# Fitting a minibinder to glutamyl-tRNA synthetase

An asparagine sat among leucines and a tyrosine on one helix of bacterial glutamyl-tRNA synthetase, offering hydrogen bonds on an otherwise greasy surface. A 64-residue helical minibinder covered this site, and a script tried substitutions on the best design so far, the incumbent. Nothing here was measured: all structures and outcomes were predicted.

Target sequence: MPSANLPVAFNTDKLLWLNHHYINALPPEYVATHLQWHIEQENIDTRNGPQLADLVKLLGERCKTLKEMAQSCRYFYEDFAEFDADAAKKHLRPVARQPLEVVRDKLAAITDWTAENVHHAIQATADELEVGMGKVGMPLRVAVTGAGQSPALDVTVHAIGKTRSIERINKALAFIAERENQQ

Starting binder: GIEEEVDRIAEAYKEKFGLDPEEVREAIRELFREFPEEAEAIIEFLREEGDPILLLAYIRRRRR

In silico complex, binder last:
Amino acid sequence: MPSANLPVAFNTDKLLWLNHHYINALPPEYVATHLQWHIEQENIDTRNGPQLADLVKLLGERCKTLKEMAQSCRYFYEDFAEFDADAAKKHLRPVARQPLEVVRDKLAAITDWTAENVHHAIQATADELEVGMGKVGMPLRVAVTGAGQSPALDVTVHAIGKTRSIERINKALAFIAERENQQ
Amino acid sequence: GIEEEVDRIAEAYKEKFGLDPEEVREAIRELFREFPEEAEAIIEFLREEGDPILLLAYIRRRRR
């Protein structure tokens, strides 16, 4: 047994590391069949979103268990009621209005919905506005995920899908407008 | 005892994930062999996390 000053987490950390390793070493389709059970425990409906095997590939590096992965899947399938308060306070500010409007319009214009073309739309927005990628990317991440952190933004937006991404950007723009009215 | 806990885990994983109880028992025993002083931690992890990945990886290894 570890000493009284070492928590059980030391042994758990080794097992979590090994679990993380196998999430990423096993075939994504195989992992996805077992992710399904955890998705059901979260009451998430996956019919109108990405295939679970694609989310295994996207989330595997970030998640040490399937429970954690299932909890991270929600915004790919379901709309959220509110943005994370700290992320919205920091990133959904009046200065973000123009980046969000321009990137929304460029995303809407994509005819071939791929992660590469999503990336190009984000870059083109930053170039047009003569700002750094972060000035576009950070508010966009909060808009489409409701959170301050996510996997790579282009792949995340691609997996969320065009229609849902545009609707969420519009919600973020409404949030910014409402925030300005309330001071 | 430990064998009773292994049997309970095997039955739970059959119920939750449809895994064959004998394959689960063998996978757990292989984990015990690979990590010989971690039996209680392995059991706790399998009970508390309820994550099948570790067992699935070891079952897959044995089927080969």

## F32I

Binder F32, in helix 2, had no lasting contact with the target. Once F32I was made, the predicted interaction was preserved. Isoleucine stayed off the interface too, which probably explained the tie. The starting design remained the incumbent.

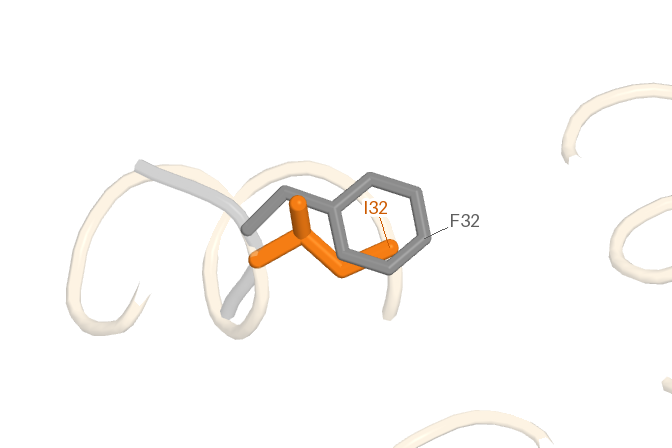
F32I, with the old side chain gray and the new orange; target residues, blue in close-ups, were too distant to draw. Dashes in these pictures mark polar contacts in a single prediction; the text follows the consensus of the predictions, so the two can differ.

## R61K

Binder R61, in helix 4, grazed target Y22. As I read the prediction, R61K was a gain for binding, and it became the incumbent. Lysine also only grazed Y22, so its contacts did not explain the gain, though binder E49 now met target T65.

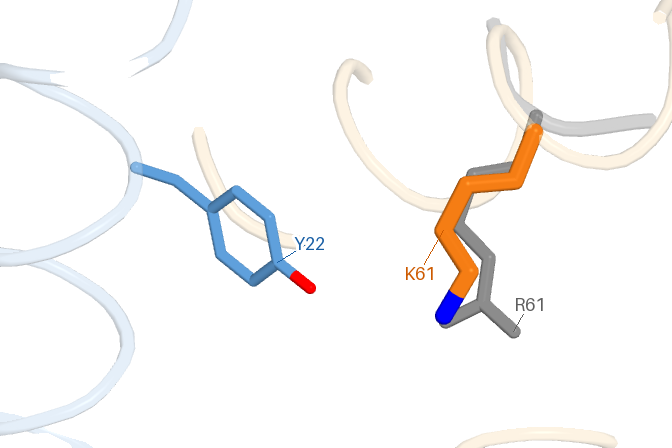
R61K beside target Y22.

## E38D/F45A/L56V

Binder E38 hydrogen-bonded to target N11, F45 covered target L15, L16 and N19, and L56 lay against target Y30 and H34. The call for this trio: predicted binding was far down. All three shorter side chains lost contacts and the binder shifted. Lost reach was a plausible cause, but no single substitution could be blamed.

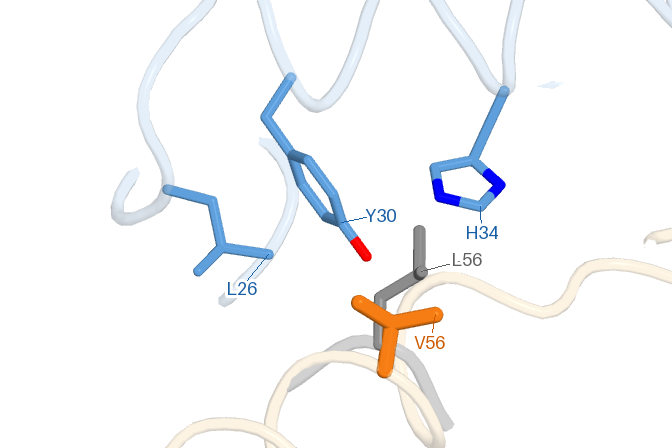
L56V with target L26, Y30 and H34.

## I53L

Binder I53, in helix 4, nestled among target N19, Y22, I23, L26, V31 and L66. If I53L went ahead, the incumbent was expected to be much the better binder. The candidate found no reliable placement. Leucine has the same volume but branches farther from the backbone, suggesting a pocket sensitive to shape.

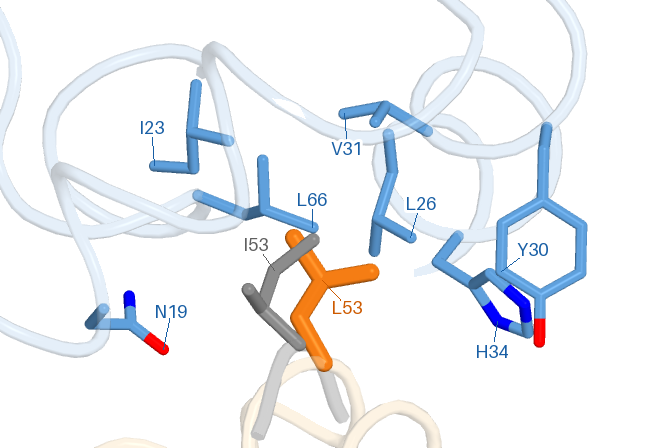
I53L among target N19, I23, L26, V31 and L66.

## L19A/F35Y/D51N

In the binder's loops, L19 brushed target H34, F35 rested on target K14 and L18, and D51 hydrogen-bonded to target N19 and the L66 backbone. Once these substitutions were made, the modelled interaction was undermined. Alanine lost touch, tyrosine kept the old partners, and asparagine turned toward target H34 and H38. Losing the aspartate's bonds may have contributed.

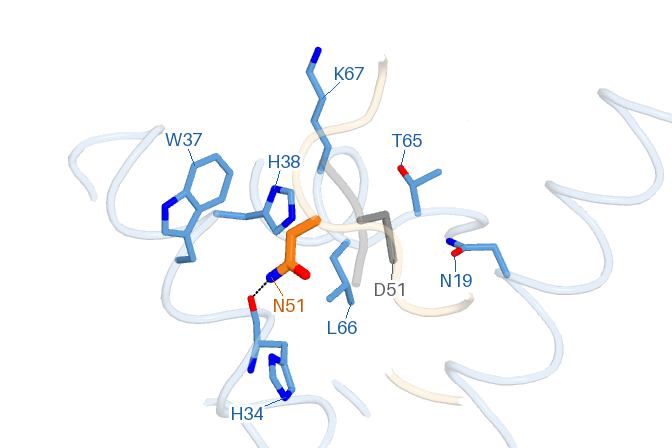
D51N with target N19, H34, H38 and L66.

## P52N

Binder P52 opened helix 4 against target L66. To my eye, P52N was a non-event for predicted binding, and proline stayed. Asparagine skimmed target N19 while binder D51 gained target H34 and W37, perhaps offsetting contacts lost elsewhere.

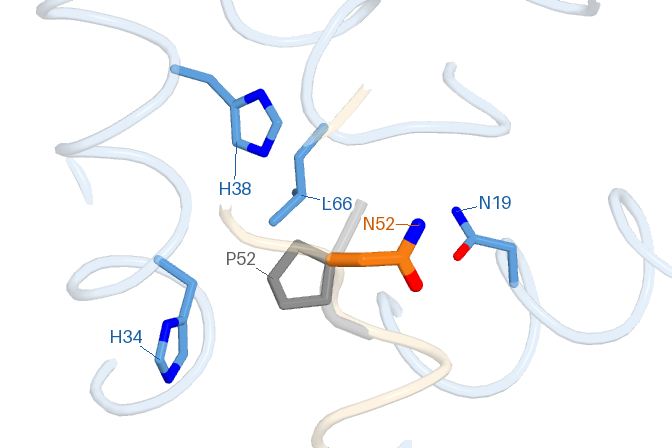
P52N near target N19, H34, H38 and L66.

## R60Q

Binder R60, in helix 4, leaned on target P27 and Y30. The call for R60Q: computed binding was flat, and arginine stayed. Glutamine made only glancing contact with target L26 and P27, so close packing at this edge seemed dispensable.

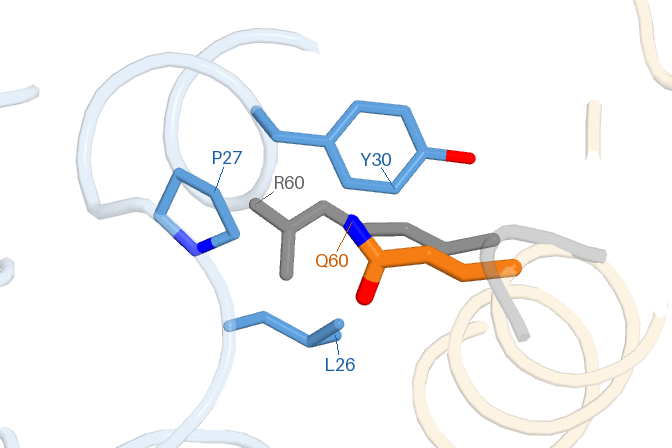
R60Q beside target L26, P27 and Y30.

## L54W

Binder L54, in helix 4, sat against target L18, N19 and Y22. Had L54W gone ahead, the incumbent would have been by far the better predicted binder. No dependable bound arrangement emerged, probably because the double ring was too bulky here.

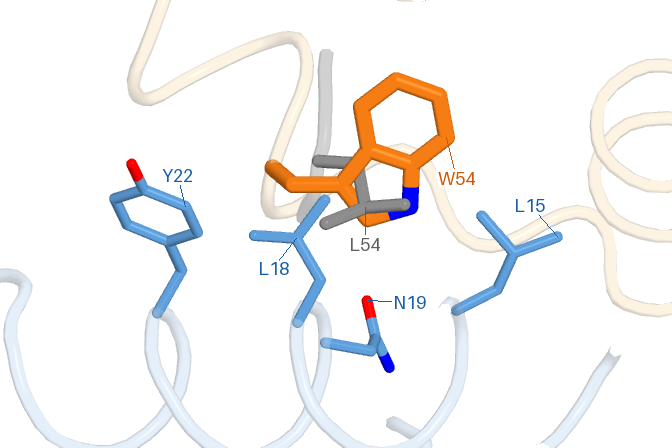
L54W against target L15, L18, N19 and Y22.

## L54F

Phenylalanine next replaced the same leucine facing target L18, N19 and Y22. Once L54F was made, the predicted interaction was badly undermined. The ring kept those partners and added target L15, but binder P52 left target L66. Extra bulk may have disturbed neighboring packing: touching more need not mean fitting better.

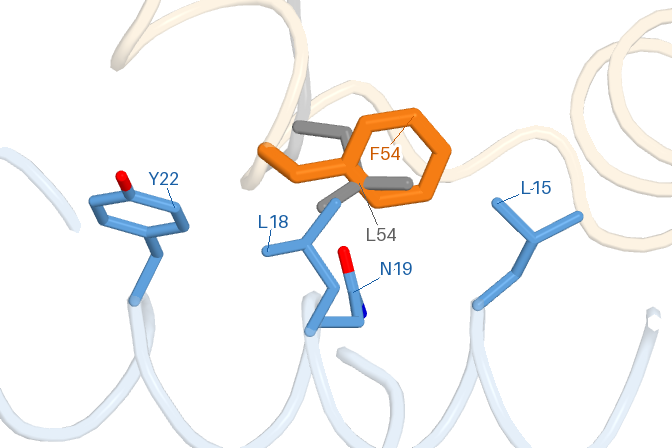
L54F against target L15, L18, N19 and Y22.

## L19R

Binder loop residue L19 just reached target H34. The way I saw it, L19R was a large loss for predicted binding. Arginine hydrogen-bonded to H34, but bonds from binder G50 to target H38 and binder D51 to target N19 vanished. The rearrangement apparently cost more than it returned.

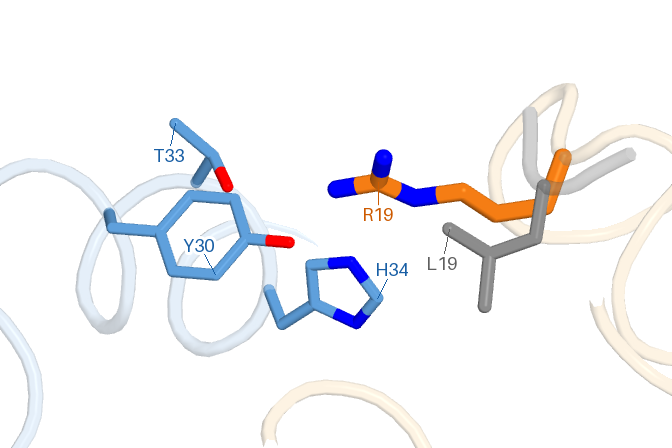
L19R near target Y30, T33 and H34.

## F17M/L54K/Y58K

Binder F17 touched target W37, L54 met target L18, N19 and Y22, and Y58 had no consistent partner. The call for this set: predicted binding was sharply down. The candidate could not be placed with confidence. Burying a charge at position 54 was one possible cause, though it was not tested alone.

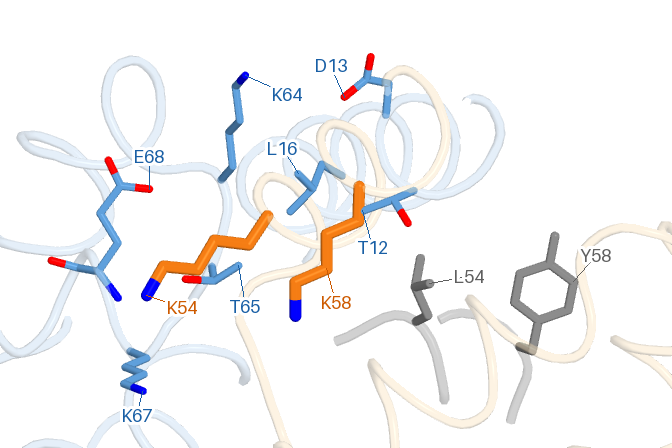
L54K and Y58K, laid onto the earlier design's pose, with target residues including L16, T65 and K67.

## F45T

Binder F45, in helix 3, spanned target L15, L16 and N19. If F45T went ahead, the incumbent was expected to remain the better binder. Threonine met target F10, N11 and L15 instead, and binder G50 lost its bond to target H38. The broad ring had probably helped hold the binder in position.

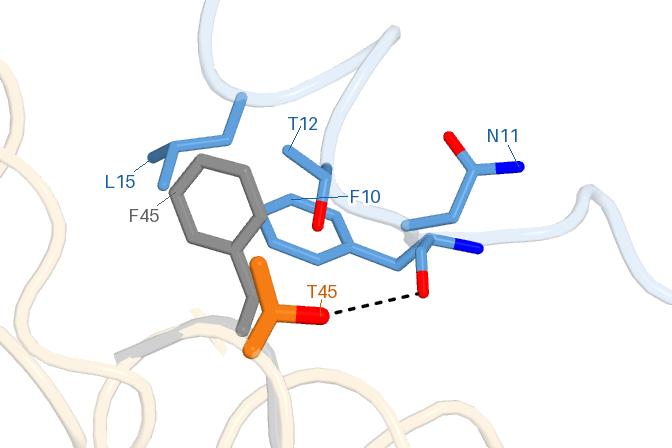
F45T, with the old binder laid onto the new pose, near target F10, N11, T12 and L15.

## L54I

Binder L54, still against target L18, N19 and Y22, became isoleucine. Once L54I was made, the modelled interaction was strengthened, giving a new incumbent that also carried R61K. Isoleucine kept L18 and N19, binder Y58 picked up target Y22, and the backbone of binder E48 bonded to target K67. A different shape of the same size may have let its neighbors settle.

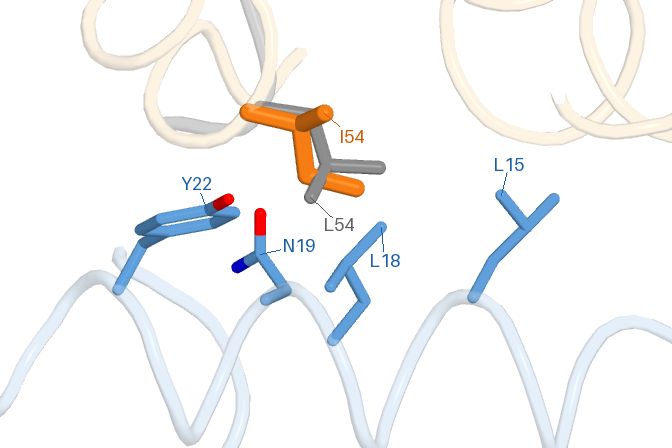
L54I against target L15, L18, N19 and Y22.

## L19R/L31G/E38K

Binder L19 and L31 lightly touched target H34 and L18, respectively, while E38 rested on target F10. I read this combination as a heavy loss for predicted binding. No convincing complex formed. L19R had already hurt alone, and a helix-loosening glycine and a charge reversal could have added to the damage.

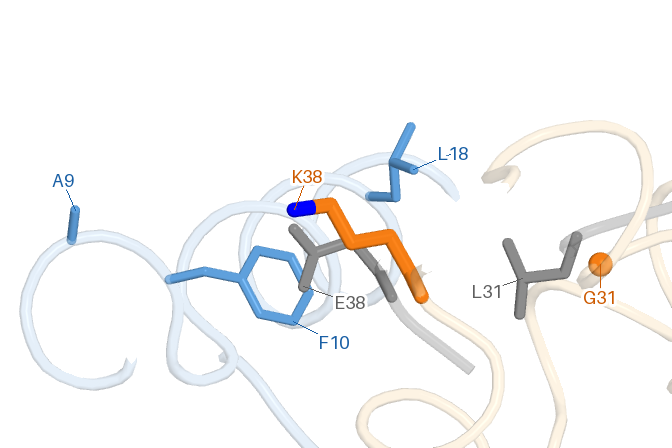
E38K and L31G with target A9, F10 and L18.

## D51I

Binder D51 lay against target T65 and L66, hydrogen-bonding to target N19 and the L66 backbone. The call for D51I: computed binding was far down. Isoleucine rested on target H34 instead. Its side chain cannot form hydrogen bonds, and new binder backbone bonds to N19 apparently did not compensate.

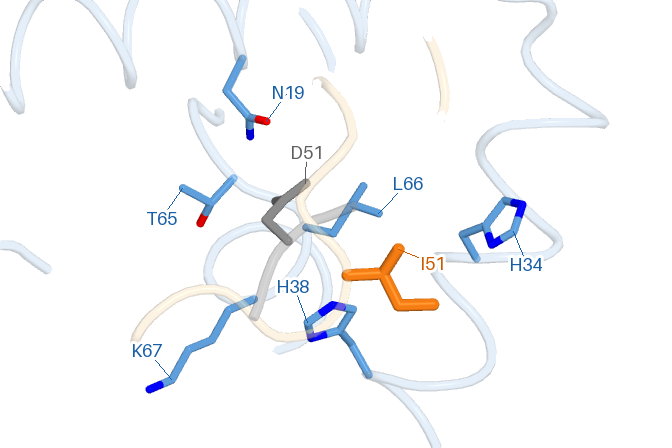
D51I with target N19, H34, T65 and L66.

## E48Q/I54H/L56A

The backbone of binder E48 bonded to target K67, I54 met target L18 and N19, and L56 met target Y30 and H34. Had these substitutions gone ahead, the incumbent would have been much the better predicted binder. The binder shifted, and these positions lost the K67 bond and their hold on L18 and H34. Reduced hydrophobic packing was a likely factor.

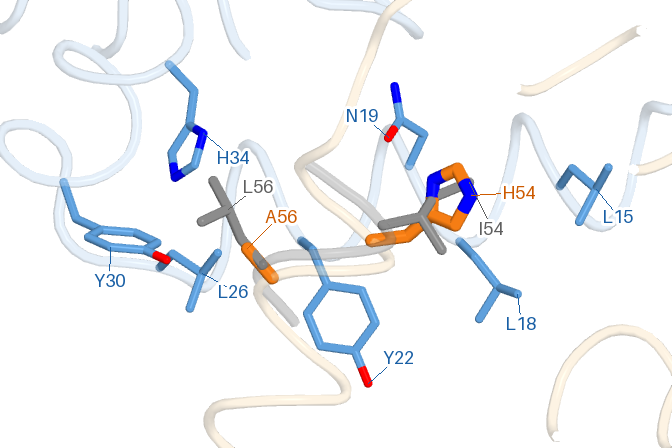
I54H and L56A with target L18, N19, Y30 and H34.

## L31K

Binder L31, in helix 2, skimmed target L18. Once L31K was made, the predicted interaction was undermined. Lysine skimmed L18 as well, while binder Y58 lost target Y22. The contacts explained little, though a charge may have been unwelcome beside that leucine.

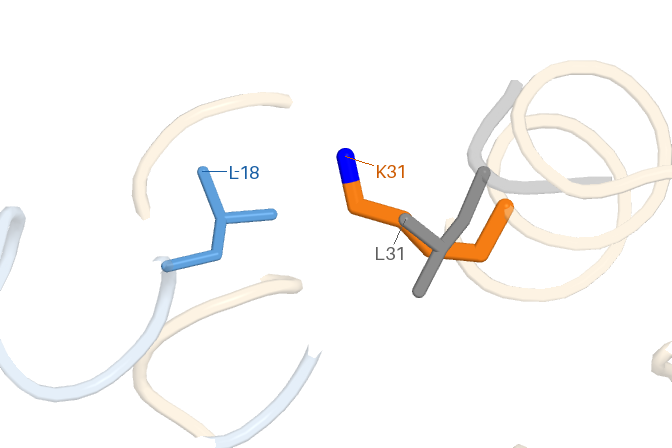
L31K beside target L18.

## K16M/F35L/I53V

Binder K16 lay on target W37, F35 met target F10 and L18, and I53 filled the pocket that included target Y22, I23 and L66. As I saw it, this trio was a gain for predicted binding, and it became the incumbent. Methionine kept W37, leucine moved to target K14 and L15, and valine retained just those three pocket partners. Valine branches like isoleucine, which may have preserved the fit, but no substitution could be credited alone.

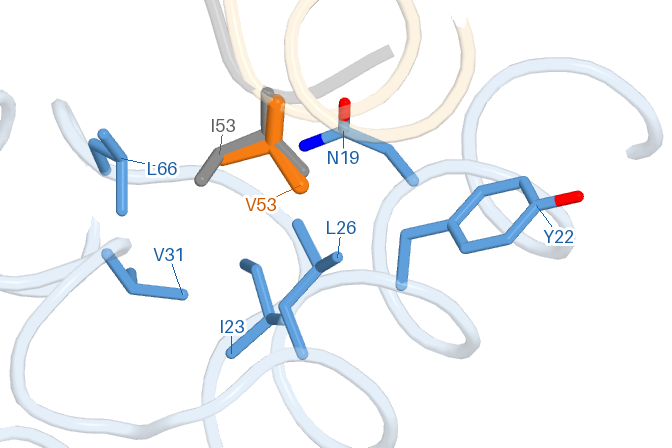
I53V among target N19, Y22, I23, L26, V31 and L66.

## What this target wanted

The best design carried K16M/F35L/I53V/L54I/R61K and was predicted to bind far better than the start.

Final binder: GIEEEVDRIAEAYKEMFGLDPEEVREAIRELFRELPEEAEAIIEFLREEGDPVILLAYIRKRRR

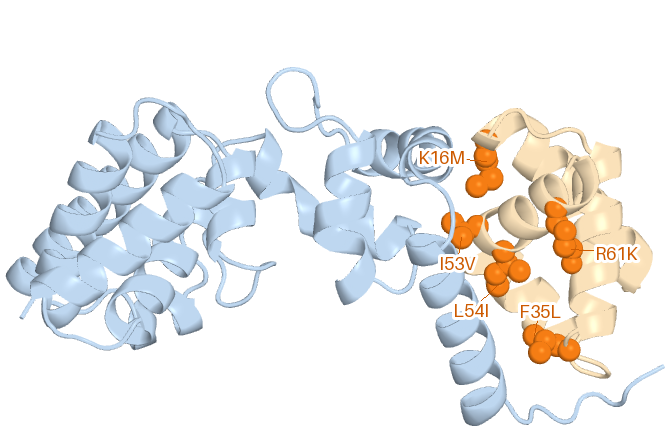
The final complex, with the target pale blue, the binder pale orange and side chains changed from the start as orange spheres.

The predictions favored compact hydrophobic side chains, branched next to the backbone, at the center of the interface: isoleucine or valine at binder position 53 and isoleucine at 54. They also favored aspartate at 51, bonding to target N19 and the L66 backbone, and phenylalanine at 45, over target L15 and N19. Around that core, the best design placed hydrophobic residues 16, 17 and 56 against the target's W37, H34 and Y30 rings, although these positions were never changed alone.

Binder positions 32, 52 and 60 each tolerated the one substitution tried. The predictions argued against leucine at 53, aromatic rings at 54, a small residue at 45, giving up the aspartate at 51, and positive charges in place of the leucines at 19 and 31.